# Side-chain changes in a nanobody designed against DNA-3-methyladenine glycosylase I

The starting design is a 120-residue nanobody that sits on a largely helical patch of DNA-3-methyladenine glycosylase I, a DNA repair enzyme from Pseudomonadota. Every structure and binding outcome described here is computed rather than measured.

Target sequence: MIAFETIESAAIERLGGEAELQAALVRPEPPESLAMIGDDRYLSVMCRRIFRAGLTHRLVDARWPAFEVAFDDFDLARVAALTDDDLKRLATDESLIRHRRKIFAVRDNAQAMQAIVDEFGSFGFWLAEWPEEEIVDLWAELKKRFMQLGGNSGPAFLRMAGKDTFLLTDWVVQALSEWNAYSGKTHTRSAHADIQALFNTWHGQSGLPYCQISQILAFSID

Starting nanobody sequence: EVQLVESGGGVVQPGRSLRLSCAASGFTISEYFMHWVRQAPGKGLEWIGVISRRGFTVYNPSLKSLVTISRDDSTNTLYLQMNSLRAEDTAIYYCARSKSKGRFPNLAYWGKGTLVTVSS

Structure prediction before any mutation:
Amino acid sequence: MIAFETIESAAIERLGGEAELQAALVRPEPPESLAMIGDDRYLSVMCRRIFRAGLTHRLVDARWPAFEVAFDDFDLARVAALTDDDLKRLATDESLIRHRRKIFAVRDNAQAMQAIVDEFGSFGFWLAEWPEEEIVDLWAELKKRFMQLGGNSGPAFLRMAGKDTFLLTDWVVQALSEWNAYSGKTHTRSAHADIQALFNTWHGQSGLPYCQISQILAFSID
Amino acid sequence: EVQLVESGGGVVQPGRSLRLSCAASGFTISEYFMHWVRQAPGKGLEWIGVISRRGFTVYNPSLKSLVTISRDDSTNTLYLQMNSLRAEDTAIYYCARSKSKGRFPNLAYWGKGTLVTVSS
Repeated sequence: MIAFETIESAAIERLGGEAELQAALVRPEPPESLAMIGDDRYLSVMCRRIFRAGLTHRLVDARWPAFEVAFDDFDLARVAALTDDDLKRLATDESLIRHRRKIFAVRDNAQAMQAIVDEFGSFGFWLAEWPEEEIVDLWAELKKRFMQLGGNSGPAFLRMAGKDTFLLTDWVVQALSEWNAYSGKTHTRSAHADIQALFNTWHGQSGLPYCQISQILAFSID
Repeated sequence: EVQLVESGGGVVQPGRSLRLSCAASGFTISEYFMHWVRQAPGKGLEWIGVISRRGFTVYNPSLKSLVTISRDDSTNTLYLQMNSLRAEDTAIYYCARSKSKGRFPNLAYWGKGTLVTVSS
């Protein structure tokens, strides 16, 4: 298996130096910071990720202040209590993004998040407690519990929220193949387990967060 | 039987430091969120902070710079380190465990507390 130092060296060369790499890398939030962020903020980020899927991110981000107003700052209990008639009205609000299924997902995901809060005290504690060495299991749990967090949407939500995770973007998948580290399916639970084990090995070699390992993979190829 | 026994309290001068211990039995401390709570004379309960099963900590923001929670899994013991003690830190200090392995809402198992008196 290829040593991560070799992949990192290639990324450094392609970016023009170690300083350039460091400037490009994202940093995950520490667990205590994740635990202190309110449920409302996580609901807002989750819903924003869902709306970004298949749309221009700049458009979604420009409209997001209107969503914060319309959904009462994403107060978990208030959003979870929205009726179908409330949601129908919101789905026709021209200040928002008028996508009925995604608008309904806001209420449904507030209800799913409330269930986690009822058991674990907060969504932030639930996220912070999840081991990064098993992050693909959290991807599966997000897909199971929440509307529209399948595929790369759950992992992308985690990245936006600051939870350390690798991503299986097209560039990362291509890099895994070009370095002869992994080829084959990337969407099955068994493929996720194999890829997780590979990232765990590279984490042990480098000491780097998982999000940075996946970035370095993407940077290491053309 | 779940038991929590706090120790290490006593009379301490202002500006000094003190470490409290909470010996747990009947369960494995690292399987639960563990809390410190205090009650000053004539006041309500004040939450100090929590240590998670993974070992990260979250504190009451008003106390964050003054306290540190830790645990020793090999001795099944929870600790509270308090620095720069002031008279207003005079209180009975309790360790507590939730009813279930989740963080909240019910702190169901409490120790009897240990008194800390900060006095010159």

Residues are numbered sequentially along each chain, not by an antibody scheme. The nanobody makes most of its contacts through CDR2. Its Phe56 lies against target residues Pro31, Glu32, Ala35, Phe125, Ala128 and Glu129, while its Val50, Val58 and CDR1 residue Phe33 also meet target Phe125. Binder Ser52, Arg53 and Arg54 gather around target Glu129, and Arg54 forms a salt bridge with target Glu132. Each mutant is compared with the parent sequence, meaning the best design up to that point.

## 1. Valine in place of Phe104

With valine in place of Phe104 in CDR3, computed binding goes down sharply. The phenylalanine only grazes target Glu119, Phe120 and Gly121, yet the mutant has no reliable predicted placement. Such light contacts do not explain so large a loss.

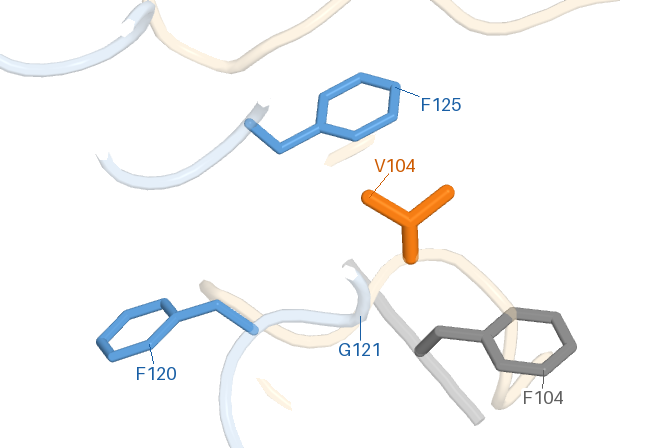
Valine (orange) in place of Phe104 (gray), overlaid on the parent's pose, with target Phe120, Gly121 and Phe125 in blue. Throughout, dashed lines are the polar contacts of just the one model drawn; the description keeps to bonds found in a majority of the models.

## 2. Histidine in place of Arg53

Histidine in place of Arg53 sends computed binding far down. The arginine forms a salt bridge with target Glu129, which a shorter, mostly neutral ring is unlikely to reproduce. Histidine may offer nothing in exchange, though the mutant's position is too uncertain to tell.

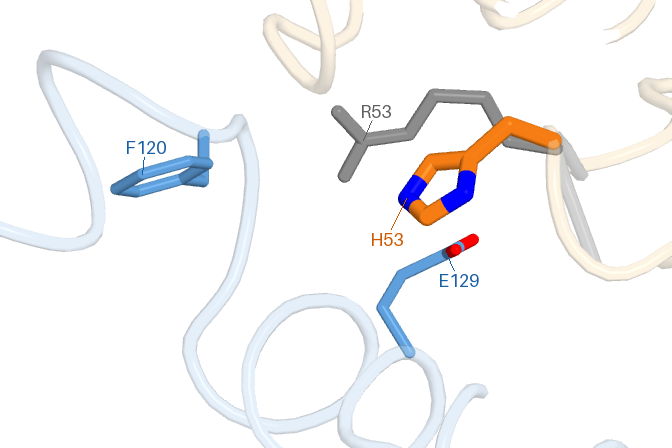
Histidine in place of Arg53, with target Phe120 and Glu129.

## 3. Mutations at Phe33, Arg53 and Phe56

This mutant has arginine in place of Phe33, threonine in place of Arg53 and tyrosine in place of Phe56, and computed binding goes down steeply. In the parent, both phenylalanines rest on target Phe125 and Glu129, and Arg53 pairs with that glutamate. No dependable complex emerges. Added polarity around the target's aromatic ring may be costly, but no single mutation can be blamed.

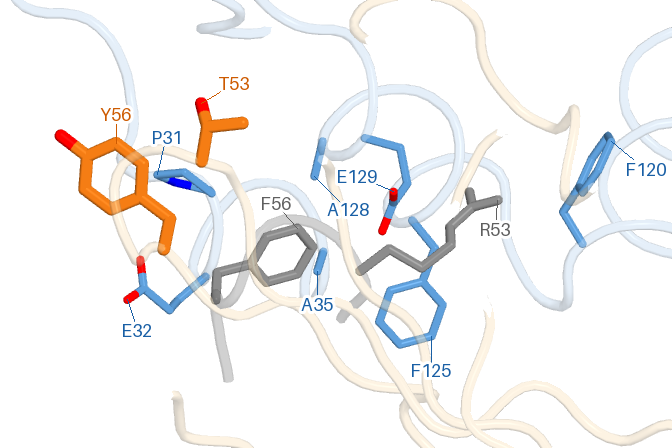
Tyrosine in place of Phe56 and threonine in place of Arg53, with target residues including Ala35, Phe125 and Glu129.

## 4. Mutations at Phe33, Val58 and Gly102

Serine in place of Phe33, phenylalanine in place of Val58 and arginine in place of Gly102 together bring computed binding far down. Originally, Phe33 touches target Phe125 and Glu129, Val58 touches target Met36 and Phe125, and Gly102 skims target Phe120. The mutant cannot be placed with confidence. Lost packing at 33, crowding at 58 and reduced loop flexibility at 102 are all possible causes.

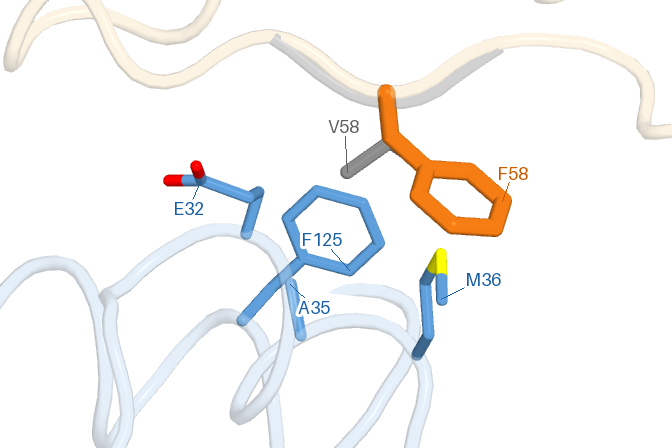
Phenylalanine in place of Val58, overlaid on the parent's pose, with target Glu32, Ala35, Met36 and Phe125.

## 5. Methionine in place of Arg53

With methionine in place of Arg53, computed binding goes up. The salt bridge to target Glu129 gives way to packing against that residue and a hydrogen bond to it from the binder backbone. Elsewhere, binder Arg103 gains packing on target Phe120. A flexible, unbranched side chain apparently fits here without needing a charge, in a way that histidine's ring may not. This mutant becomes the parent sequence.

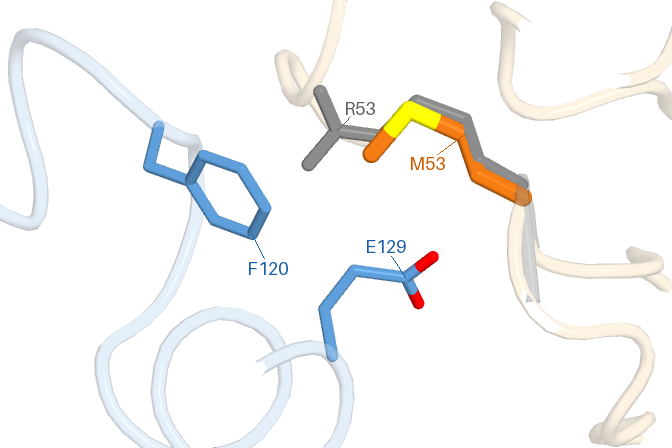
Methionine in place of Arg53, with target Phe120 and Glu129.

## 6. Mutations at Phe56, Val58 and Arg103

Combining lysine in place of Phe56, glutamine in place of Val58 and tyrosine in place of Arg103 drives computed binding far down. In the parent, Phe56 and Val58 between them cover target Pro31, Ala35, Met36 and Phe125, while Arg103 hydrogen-bonds to the backbone of target Asp118 and Glu119. Polar replacements probably suit that hydrophobic surface poorly, but the mutant has no trustworthy pose and the effects cannot be separated.

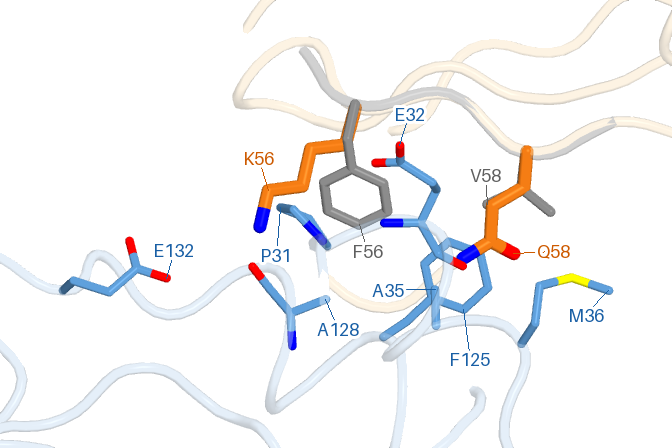
Lysine in place of Phe56 and glutamine in place of Val58, overlaid on the parent's pose, with target residues including Ala35, Met36 and Phe125.

## 7. Tyrosine in place of Arg54

Tyrosine in place of Arg54 takes computed binding down by a wide margin. The arginine donates hydrogen bonds to the backbone of target Ala128 and Trp130 and pairs with target Glu132. Tyrosine cannot supply both the charge and the multiple donors, and the prediction finds no clear placement. That network seems to outweigh any repulsion between the arginine and nearby target Lys163.

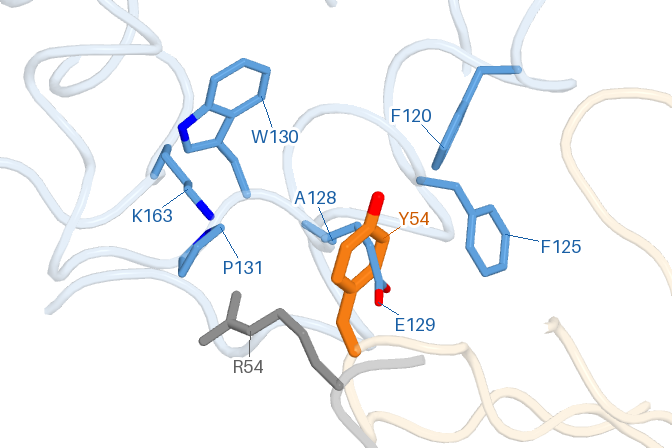
Tyrosine in place of Arg54, overlaid on the parent's pose, with target residues including Ala128, Glu129, Trp130 and Lys163.

## 8. Leucine in place of Phe56

When leucine stands in place of Phe56, computed binding goes down heavily. The phenylalanine spans two helical stretches of the target, one bearing Pro31, Glu32 and Ala35, the other Phe125, Ala128 and Glu129. Leucine is smaller and branched, and it leaves the complex poorly defined, suggesting that hydrophobicity alone is insufficient.

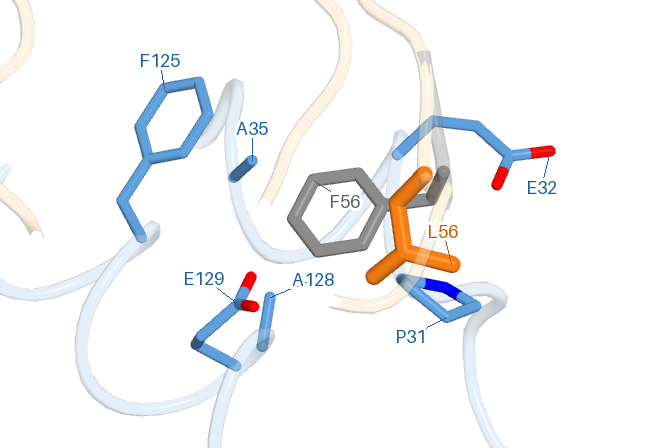
Leucine in place of Phe56, overlaid on the parent's pose, with target residues including Pro31, Ala35, Phe125 and Ala128.

## 9. Methionine in place of Phe56

Methionine in place of Phe56 also sends computed binding far down. No reliable contacts replace those of the ring. Since even a flexible nonpolar chain cannot substitute, the surface around target Ala35 and Phe125 probably favors a broad, flat aromatic group.

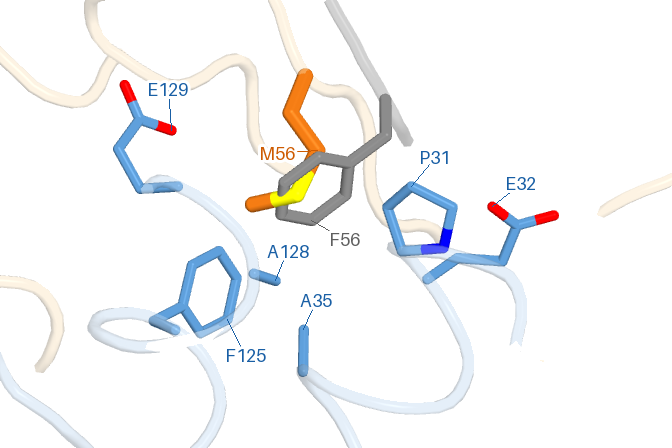
Methionine in place of Phe56, with target residues including Pro31, Ala35, Phe125 and Ala128.

## 10. Isoleucine in place of Val58

With isoleucine in place of Val58, computed binding goes down markedly. The valine nestles against target Glu32, Met36 and Phe125, whereas the mutant's placement is uncertain. Isoleucine adds just one methylene group, so this large loss may reflect a space with little room to spare.

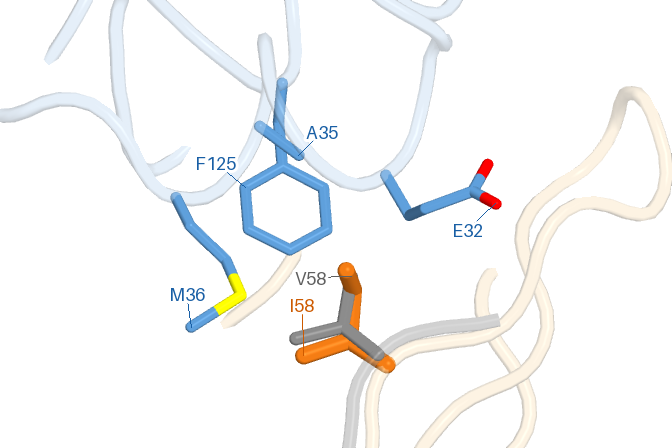
Isoleucine in place of Val58, with target Glu32, Ala35, Met36 and Phe125.

## 11. Mutations at Val50 and Arg103

Leucine in place of Val50 and histidine in place of Arg103 together move computed binding up. Leucine keeps the valine's contact with target Phe125. Histidine stays against target Phe120 but gives up the arginine's packing on target Glu119 and its hydrogen bonds to the backbone of Asp118 and Glu119. The contacts alone do not explain the gain. Both mutations join Met53 in the parent sequence.

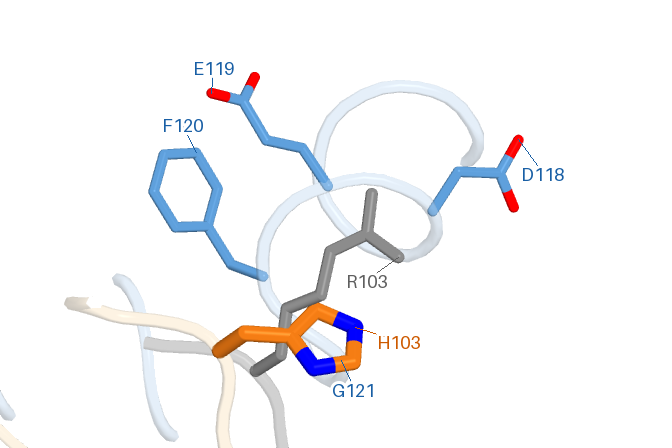
Histidine in place of Arg103, with target Asp118, Glu119, Phe120 and Gly121.

## 12. Arginine in place of His103

Putting arginine back in place of His103 brings computed binding down. Arginine recovers its hydrogen bonds to the backbone of target Asp118 and Glu119 and leans on Glu119, but the packing on target Phe120 is lost. Because Leu50 is retained, this mutant isolates an advantage for histidine in this setting, possibly from its contact with that ring.

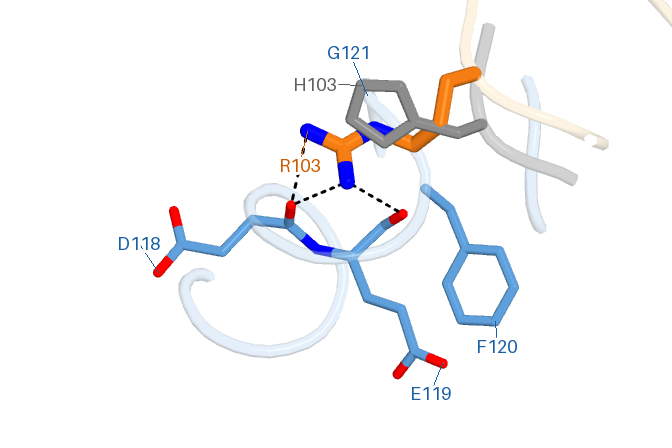
Arginine in place of His103, with target Asp118, Glu119, Phe120 and Gly121.

## 13. Asparagine in place of Pro105

With asparagine in place of Pro105, computed binding goes up sharply. The proline rests on target Gly121, while the asparagine makes no lasting target contact and binder His103 now reaches Gly121. The benefit is therefore probably indirect: removing proline's backbone constraint may let CDR3 settle more favorably. Asn105 is carried into the parent sequence.

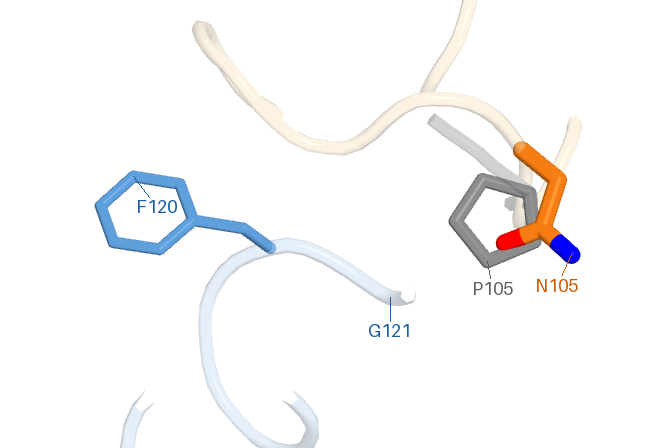
Asparagine in place of Pro105, with target Phe120 and Gly121.

## 14. Asparagine in place of His103

Asparagine in place of His103 moves computed binding down. It keeps contact with target Phe120 and adds a hydrogen bond to the backbone of target Glu119, but no longer touches Gly121. The new bond apparently does not make up for the histidine's broader packing.

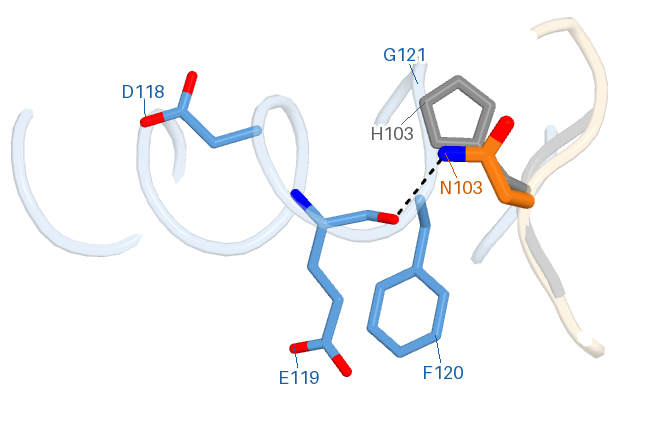
Asparagine in place of His103, with target Asp118, Glu119, Phe120 and Gly121.

## 15. Mutations at Met53 and His103

Arginine in place of both Met53 and His103 leaves computed binding about level. Arg53 keeps the methionine's packing and backbone hydrogen bond with target Glu129 and adds a salt bridge. Arg103 retains contact with target Phe120 and trades Gly121 for hydrogen bonds to the backbone of Asp118 and Glu119. The mutations may each be neutral or may offset one another. The parent sequence is unchanged.

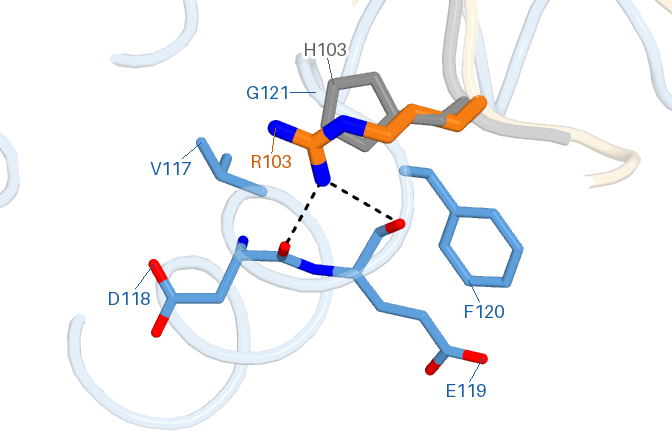
Arginine in place of His103, with target Val117 through Gly121.

## 16. Mutations at Leu50, His103 and Phe104

With valine in place of Leu50, arginine in place of His103 and valine in place of Phe104, computed binding goes up. Val50 still meets target Phe125. Arg103 loses target Gly121, keeps Phe120 and hydrogen-bonds to the backbone of Asp118 and Glu119. Val104 preserves the phenylalanine's backbone-to-backbone hydrogen bond with target Phe120 and its packing on Gly121 and Phe125, losing only Ser122.

No mutation can be credited alone. Valine at 104 is very costly in the starting design, so its effect seems to depend on the surrounding sequence, perhaps on the neighboring Asn105. All three mutations are kept.

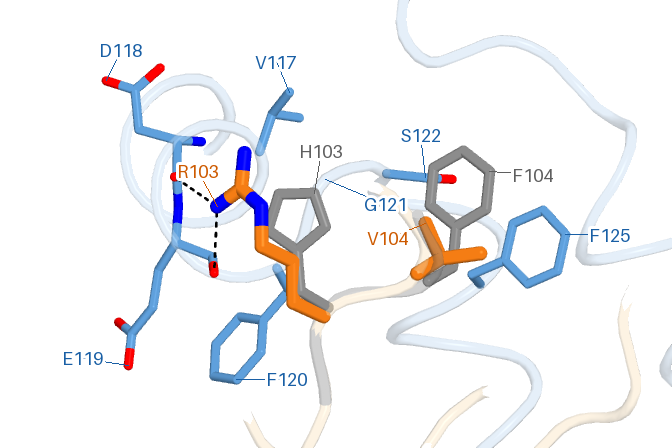
Valine in place of Phe104 and arginine in place of His103, with target Val117 through Ser122 and Phe125.

## The top-ranked design and what the target favors

Mutant 16 ranks highest, with computed binding far above that of the starting design. It differs from the start by Met53, Val104 and Asn105, and its interface is predicted with confidence.

Final sequence: EVQLVESGGGVVQPGRSLRLSCAASGFTISEYFMHWVRQAPGKGLEWIGVISMRGFTVYNPSLKSLVTISRDDSTNTLYLQMNSLRAEDTAIYYCARSKSKGRVNNLAYWGKGTLVTVSS

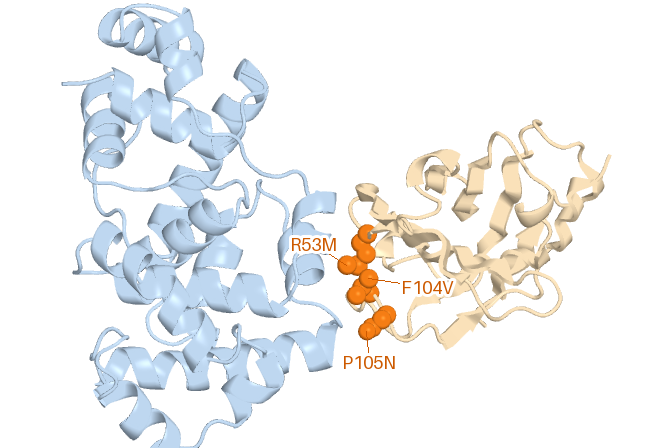
The whole final complex, with the target pale blue, the binder pale orange and side chains that differ from the start as orange spheres.

The predictions favor a closely fitted hydrophobic cluster around target Phe125, formed by binder Phe33, Val50, Phe56 and Val58. Position 56 does best with phenylalanine and position 58 with compact valine, while position 50 accepts valine or leucine. Phe33 is changed only alongside other residues, so its own importance is less certain.

Around target Glu129 and Glu132, the predictions favor binder Arg54 for its salt bridge and hydrogen bonds, supported by a hydrogen bond from Ser52. Position 53 suits a long, flexible side chain that need not be charged.

Along target Asp118 to Gly121, the favored CDR3 has histidine or arginine at 103, depending on context, a hydrophobic residue at 104 whose backbone bonds to target Phe120, and asparagine rather than proline at 105. The predictions argue against histidine at 53, tyrosine at 54, nonaromatic residues at 56 and extra bulk at 58, and they caution against giving up packing simply to add a hydrogen bond.